# Fitting a nanobody to a charged, helical surface

Helices crowded with glutamate, lysine and arginine pose an awkward chemical problem. Water already suits those side chains, so a binder that covers them must offer something in return, while also reaching the nonpolar patches in between. Here a nanobody faces such a surface on a 5'-deoxynucleotidase from Nitrososphaerota.

Target sequence: MTLNSFRGGVRSLKEALAKFYEAILGLKRLRRAGWLRYGVREPESVAAHSYAVALLSILLADLRGLDVAEVARMALIHDLPEAVIGDLTPEQKRREVKRVSEKELEAIADLAKSLPEKAASRYLQAWRSYAEGLSSAARLVRDVDKLEMGLQAIHYIRSGSRSAIDIYKSALKQIKDPELKRILESLGKDLA

Starting nanobody: EVQLVESGGGLVQAGGSLRLFCAASGFTVSSYPMAWLRQAPGKRREWVALIVTEKIIDYADSVKDRFTISRDNAKNTVSLQMNSLKPEDTAIYFCARLGRKEGILWGQGTQVTVSS

Predicted structure:
Amino acid sequence: MTLNSFRGGVRSLKEALAKFYEAILGLKRLRRAGWLRYGVREPESVAAHSYAVALLSILLADLRGLDVAEVARMALIHDLPEAVIGDLTPEQKRREVKRVSEKELEAIADLAKSLPEKAASRYLQAWRSYAEGLSSAARLVRDVDKLEMGLQAIHYIRSGSRSAIDIYKSALKQIKDPELKRILESLGKDLA
Amino acid sequence: EVQLVESGGGLVQAGGSLRLFCAASGFTVSSYPMAWLRQAPGKRREWVALIVTEKIIDYADSVKDRFTISRDNAKNTVSLQMNSLKPEDTAIYFCARLGRKEGILWGQGTQVTVSS
Repeated sequence: MTLNSFRGGVRSLKEALAKFYEAILGLKRLRRAGWLRYGVREPESVAAHSYAVALLSILLADLRGLDVAEVARMALIHDLPEAVIGDLTPEQKRREVKRVSEKELEAIADLAKSLPEKAASRYLQAWRSYAEGLSSAARLVRDVDKLEMGLQAIHYIRSGSRSAIDIYKSALKQIKDPELKRILESLGKDLA
Repeated sequence: EVQLVESGGGLVQAGGSLRLFCAASGFTVSSYPMAWLRQAPGKRREWVALIVTEKIIDYADSVKDRFTISRDNAKNTVSLQMNSLKPEDTAIYFCARLGRKEGILWGQGTQVTVSS
């Protein structure tokens, strides 16, 4: 037994923060490239999207009495597997859309391995809850993800990317929460 | 040379128990997150249990409190203890090594059939 085995916490935290920050940098650099085919020249980053989803989710959680910490954690990490997957995107593989969830599990498990136990468990639980979509918090965050996509589409349409209306319509169809659906519908009422 | 071999599957009556084993060769199970996934007929493969370390373990809600993942580092194996089995647990069960750089390593799977 070595002194390091008794003192592993400090070294482990430094390594965990460095690895976690690499994932954050990945989110900052990754563009929501799906917007490009709708004429959006400088699409938002995945990090910008995740920030917006988190802030909207926190607001709604406050108004609805949901656990803000649970909602915030879930919203901020829902796209983290994308950053950890890195240059192994499904487009480069061309192979199978059905394998995306397995690659996401791999990515979040790899990230969890580098984190201190308490954080790793909480982030795995948050990601699992989001992926399964069964809790009130998960249903909210999933709907806010679509709401943010629709709101972003409205902005791009008004900025000249008129074909982005297909994304607005898709977001509107996918939202399950009736209040959020009505809000998005109202905000996009004058698009044509 | 690097492979996973599952065993322990079979036919069992509802309410019964079964223990699956996954033997790893060519790598050390404690160096990687390990998982059990399953694929029922006509369905997508879904994860069931994940072990990242002895202290970082998670389960799908459908099996939580009934299934237990563990590993034996001396034998280089991963196990899945399945209790209170239901007909909806019928599936091919796969052991997987989750490695970011190497990709996912799959076993060939073992059939579990739960009769009513």

Every structure and outcome below is a computed prediction, untested in the lab. Each round makes substitutions in the parent sequence, the best nanobody so far, and is judged against it. Residues are numbered sequentially along each chain, not by an antibody scheme.

## Round 1: L50S, D58N, Y59F

Problem: The starting nanobody has no reliable pose, so its contacts are unknown. What happens when its second binding loop, CDR2, trades a leucine for serine and gives up a charge and a tyrosine hydroxyl?

Solution: The trio is expected to hurt. No clear pose emerges to explain why, and the parent sequence stays.

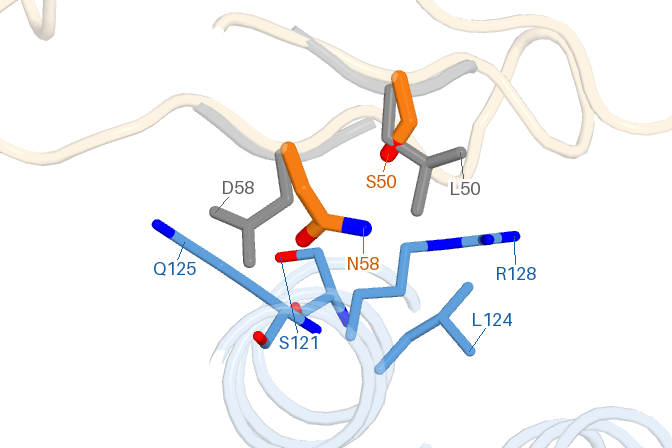
D58N and L50S near target Leu124, Gln125 and Arg128, with the old binder laid onto the new pose, old side chains gray, new ones orange and target residues blue. Here and below, any dashes link polar atoms that lie close in one sampled model; some don't hold up in repeat predictions, and the text doesn't count them.

## Round 2: G103N

Problem: Binder Gly103, in CDR3, has no known partner. What does adding a polar side chain do?

Solution: It is expected to hurt, and glycine stays. The loop may need glycine's flexibility, but with the pose still unsettled, that is a guess.

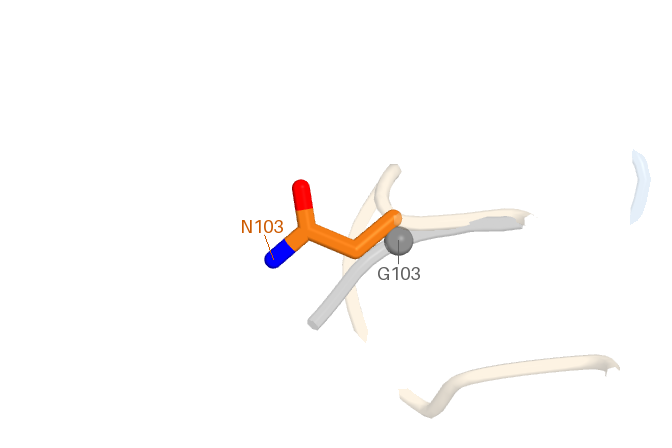
G103N, with the old binder laid onto the new pose and no target residue close enough to draw.

## Round 3: S31Q, L50G, R100L

Problem: These substitutions lengthen a CDR1 side chain, remove one from CDR2 and make one in CDR3 nonpolar. None of the old residues has an established contact. How does the combination fare?

Solution: Together they are expected to hurt and are dropped. There is still no dependable interface to interpret.

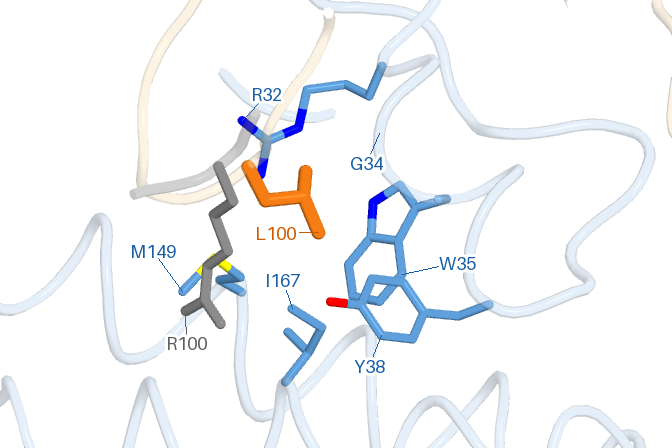
R100L near target Arg32, Trp35 and Tyr38, with the old binder laid onto the new pose.

## Round 4: I56Q

Problem: Binder Ile56, in CDR2, also lacks a defined partner. What if a polar amide replaces this branched hydrocarbon?

Solution: Glutamine is expected to hurt, so isoleucine remains. The position may prefer a nonpolar residue, though no trustworthy pose supports that reading.

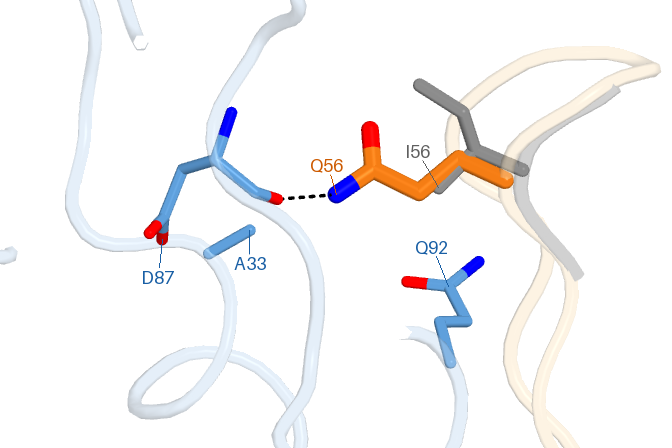
I56Q near target Ala33, Asp87 and Gln92, with the old binder laid onto the new pose.

## Round 5: D58E

Problem: Binder Asp58, in CDR2, has no assignable contacts. What does the same charge do on a side chain one carbon longer?

Solution: D58E is expected to help and enters the parent sequence. A credible pose appears, in which Glu58 rests against target Leu124 and Gln125, hydrogen bonds to Gln125 and forms a salt bridge with Arg128. The extra methylene probably brings the carboxylate within reach of its partners while adding some packing surface.

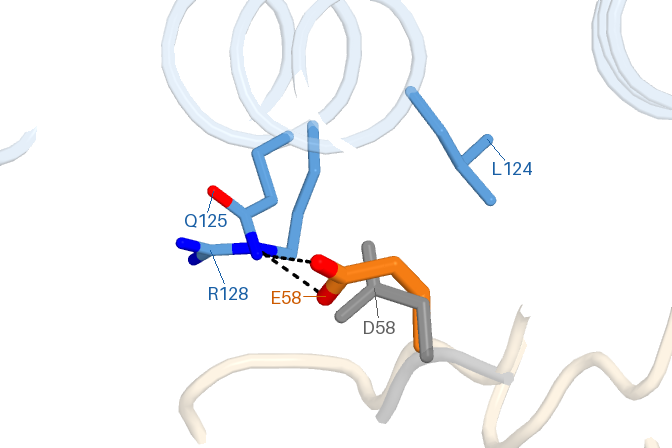
D58E beside target Leu124, Gln125 and Arg128.

## Round 6: L98M

Problem: Binder Leu98, in CDR3, lies against target Leu105 and Glu106. How does unbranched, flexible methionine compare?

Solution: The swap is expected to hurt and is set aside. Met98 touches the same residues, but neighboring Gly99 loses its backbone hydrogen bond to target Glu106. A small shift in the loop may be responsible.

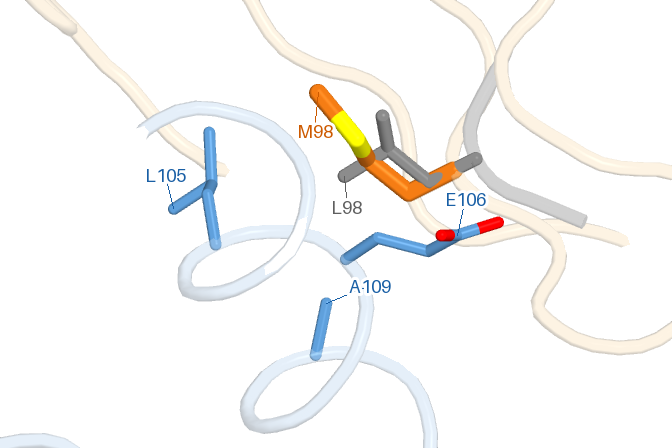
L98M beside target Leu105, Glu106 and Ala109.

## Round 7: I57V, L98M, R100S

Problem: In CDR2, Ile57 has no steady partner. In CDR3, Leu98 meets target Leu105 and Glu106, while Arg100 leans on target Val84 and Asp110. What happens when methionine comes with two shorter side chains?

Solution: Little difference is expected, so the parent sequence stands. Met98 now reaches target Ala109 as well, while Ser100 only grazes target Glu106. Gains and losses may cancel, but they cannot be separated here.

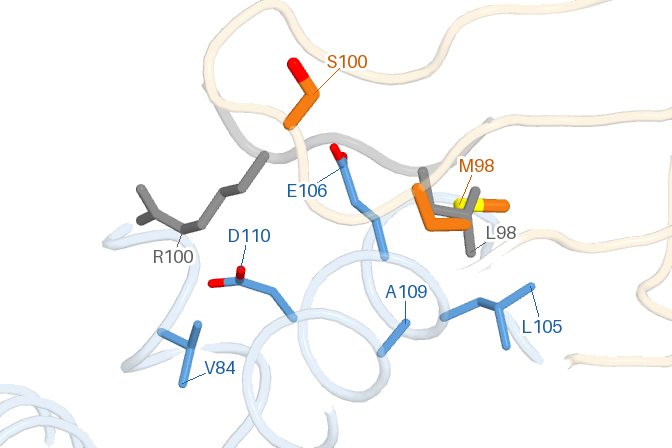
L98M and R100S beside target Val84, Leu105, Glu106, Ala109 and Asp110.

## Round 8: K55R, E58D, G99F

Problem: In CDR2, Lys55 touches target Glu117, and Glu58 engages target Leu124, Gln125 and Arg128. In CDR3, Gly99 makes its backbone hydrogen bond to target Glu106. What follows from two charge-preserving swaps and a new ring?

Solution: This set is expected to hurt badly and is discarded. The nanobody no longer has a definite placement. Aspartate's shorter reach is a likely cause, given round 5, although the other substitutions may contribute.

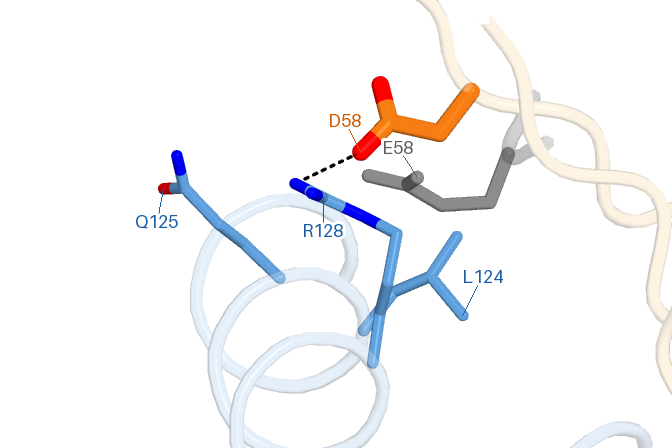
E58D with target Leu124, Gln125 and Arg128.

## Round 9: I56V, R100S, K101R

Problem: Binder Ile56 sits against target Glu117 and Ala120, and binder Arg100 against target Val84 and Asp110. Lys101, in CDR3, makes no lasting contact. What if the first two shrink and the third becomes arginine?

Solution: The combination is expected to help, and all three are carried forward. Val56 keeps both contacts, Ser100 brushes target Glu106, and Arg101 has no steady partner. Elsewhere, binder Thr53 gains a hydrogen bond to target Glu117, and binder Leu98 reaches target Ala109. Smaller side chains may let the loops settle closer, though no single substitution can take the credit.

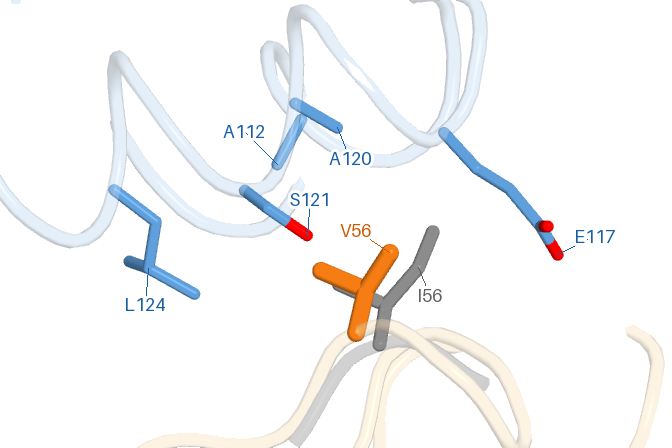
I56V among target Ala112, Glu117, Ala120, Ser121 and Leu124.

## Round 10: I57V

Problem: Binder Ile57 still makes no consistent contact with the target. What does trimming one carbon do?

Solution: The substitution is expected to be neutral and is not kept. Valine finds no partner either, which probably explains the indifference.

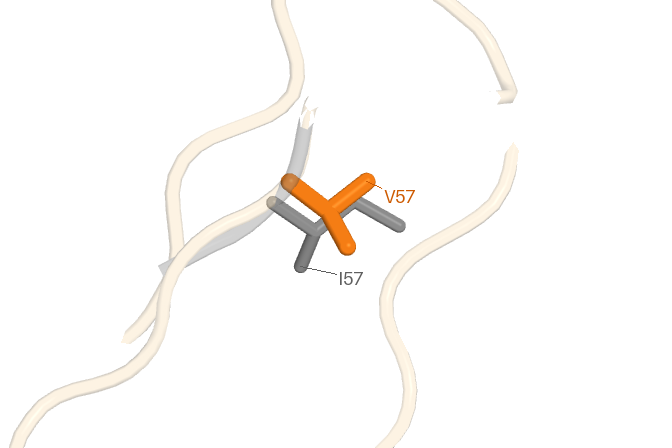
I57V, with no target residue near enough to draw.

## Round 11: E58P, Y59I, I104M

Problem: Binder Glu58 touches target Leu124 and Gln125 and pairs with Arg128, which binder Tyr59 just grazes. Ile104, in CDR3, lies against target Glu102 and Glu106. How do three nonpolar replacements fare?

Solution: They are expected to hurt severely and are rejected. With no reliable pose, there are no new contacts to read. Proline removes the charge and constrains the backbone, making it a plausible but unproven culprit.

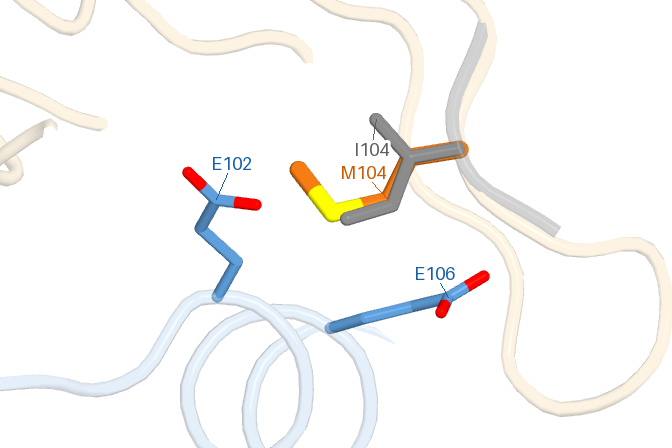
I104M beside target Glu102 and Glu106, with the variant laid onto the earlier design's pose.

## Round 12: S31Y

Problem: Binder Ser31, in CDR1, makes glancing contact with target Lys113. What does a large aromatic side chain do here?

Solution: Tyrosine is expected to hurt, so serine stays. Tyr31 gains a backbone hydrogen bond to target Lys113, but binder Leu98 loses its packing against target Glu106. Accommodating the ring may disturb the fit of CDR3.

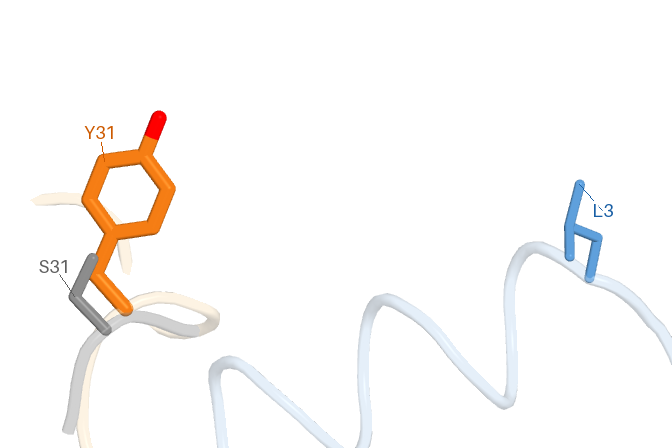
S31Y with target Leu3.

## Round 13: E58L, Y59R, G99Y

Problem: Binder Glu58 contacts target Leu124, Gln125 and Arg128, and binder Tyr59 skims that arginine. Binder Gly99 lightly touches target Glu106, Asp110 and Lys113. What comes of removing an acid and adding a base and a ring?

Solution: The changes are expected to hurt, leaving the parent sequence in place. Leu58 nestles against target Leu124, Gln125, Trp127 and Arg128, while Tyr99 only brushes target Glu106. Binder Arg59, Lys55 and Ser100 gain backbone hydrogen bonds to target Arg128, Ser121 and Glu106, respectively. However, the salt bridge is gone, and binder Arg45 approaches the similarly charged target Lys98. These electrostatic costs may outweigh the added contacts.

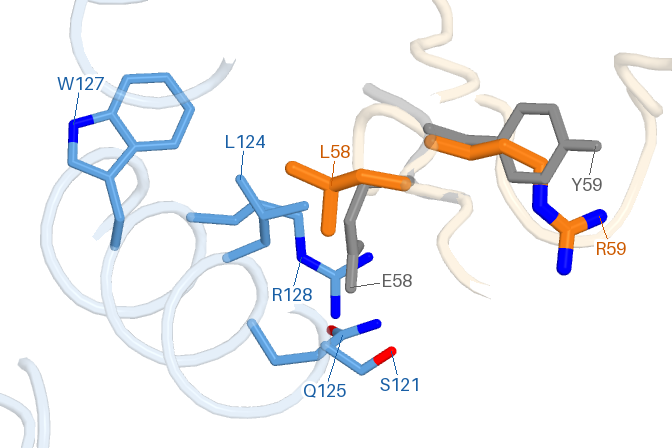
E58L and Y59R beside target Ser121, Leu124, Gln125, Trp127 and Arg128.

## Round 14: V56I, I57P, E58D

Problem: In CDR2, Val56 touches target Glu117 and Ala120, Ile57 has no regular partner, and Glu58 meets target Leu124, Gln125 and Arg128. What if all three neighbors change?

Solution: This is expected to hurt a great deal, and none is kept. The pose becomes uncertain, as in every design with Asp58 so far. Proline may also distort the backbone.

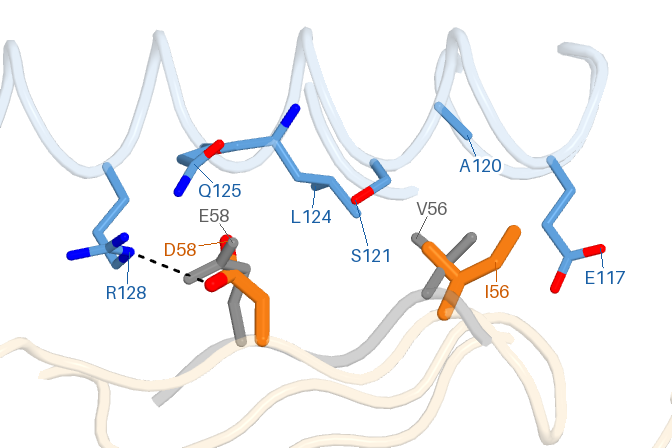
V56I and E58D with target Glu117, Ala120, Leu124, Gln125 and Arg128.

## Round 15: E58Y

Problem: Binder Glu58 combines packing against target Leu124 and Gln125 with a salt bridge to Arg128. How does tyrosine, with its ring and hydroxyl, compare?

Solution: On its own, E58Y is expected to hurt greatly, so glutamate stays. No convincing pose remains. Lost charge and added bulk probably both matter, since the variant carrying smaller, uncharged leucine at least holds a pose.

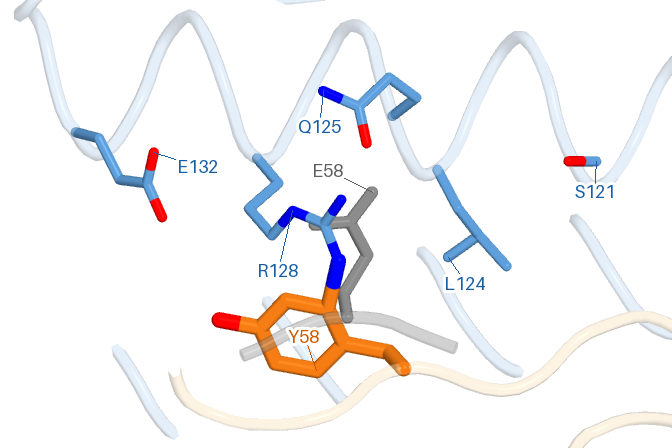
E58Y with target Ser121, Leu124, Gln125, Arg128 and Glu132.

## Round 16: V29F, L98M, E102V

Problem: Binder Leu98 lies against target Leu105, Glu106 and Ala109. Neither Val29 in CDR1 nor the binder's own Glu102 in CDR3 has a steady contact. What happens when methionine comes with an added ring and one fewer acid?

Solution: These substitutions are expected to help, and all join the parent sequence. Met98 keeps leucine's partners, while Phe29 and Val102 make no persistent contact. Binder Ser100 gains a backbone hydrogen bond to target Glu106, although binder Arg101 nears the positive target Lys19. Removing an acid may suit this acidic stretch of the target, but the contacts do not settle the cause. Since L98M alone is unfavorable in round 6, context seems to matter.

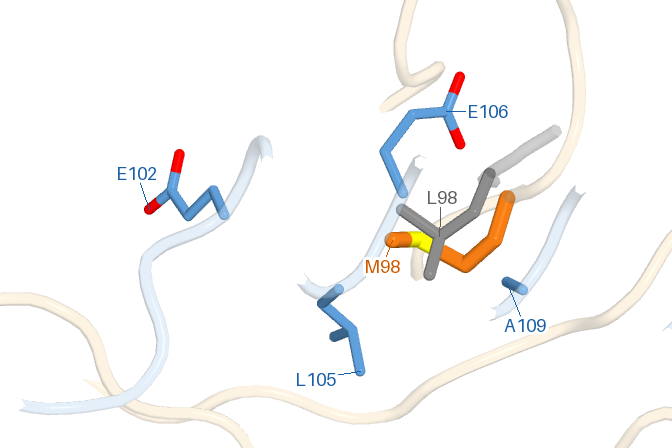
L98M beside target Glu102, Leu105, Glu106 and Ala109.

## The final design

The round 16 design is the best overall, carrying V29F, I56V, D58E, L98M, R100S, K101R and E102V. It is predicted to be far better than the start, with moderate confidence in its interface.

Final nanobody: EVQLVESGGGLVQAGGSLRLFCAASGFTFSSYPMAWLRQAPGKRREWVALIVTEKVIEYADSVKDRFTISRDNAKNTVSLQMNSLKPEDTAIYFCARMGSRVGILWGQGTQVTVSS

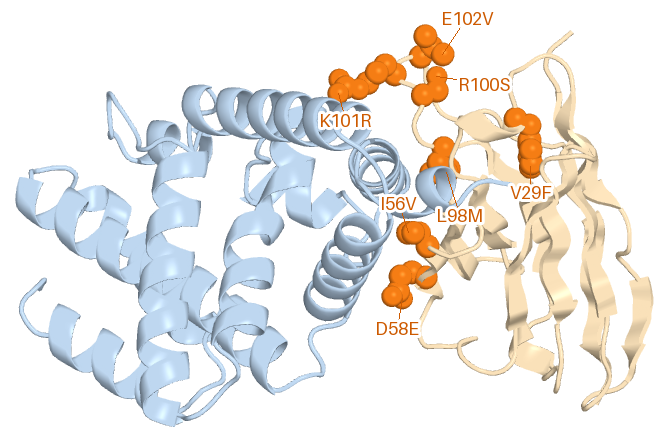
The final complex, with the target pale blue, the binder pale orange and side chains that differ from the start as orange spheres.

## What this target wants from a binder

Above all, the predictions favor glutamate at binder position 58, where it can lie against target Leu124 and pair with Arg128.

They also favor nonpolar side chains across the helices. Binder Leu37, Trp47 and Met98 gather around target Leu105. Binder Pro33, Leu50 and Val52 together cover target Ala109, Ala112, Lys113 and Leu124, and a compact residue at binder position 56 meets target Ala120.

Polar contacts complete the modelled interface. Binder Arg45 and Arg101 form salt bridges with target Glu102 and Asp110, respectively, and binder Thr53 hydrogen bonds to target Glu117. The small CDR3 residues Gly99 and Ser100 make backbone hydrogen bonds to target Glu106. Most of these supporting positions are not tested individually.

The predictions argue against aspartate or tyrosine at binder position 58 and tyrosine at 31. More tentatively, they disfavor glutamine at 56 and asparagine at 103, both tried without a reliable pose, and prolines in CDR2 or rings at 99, tried only in combinations. They favor preserving the salt bridge to target Arg128 and the fit of CDR3 over simply adding contacts.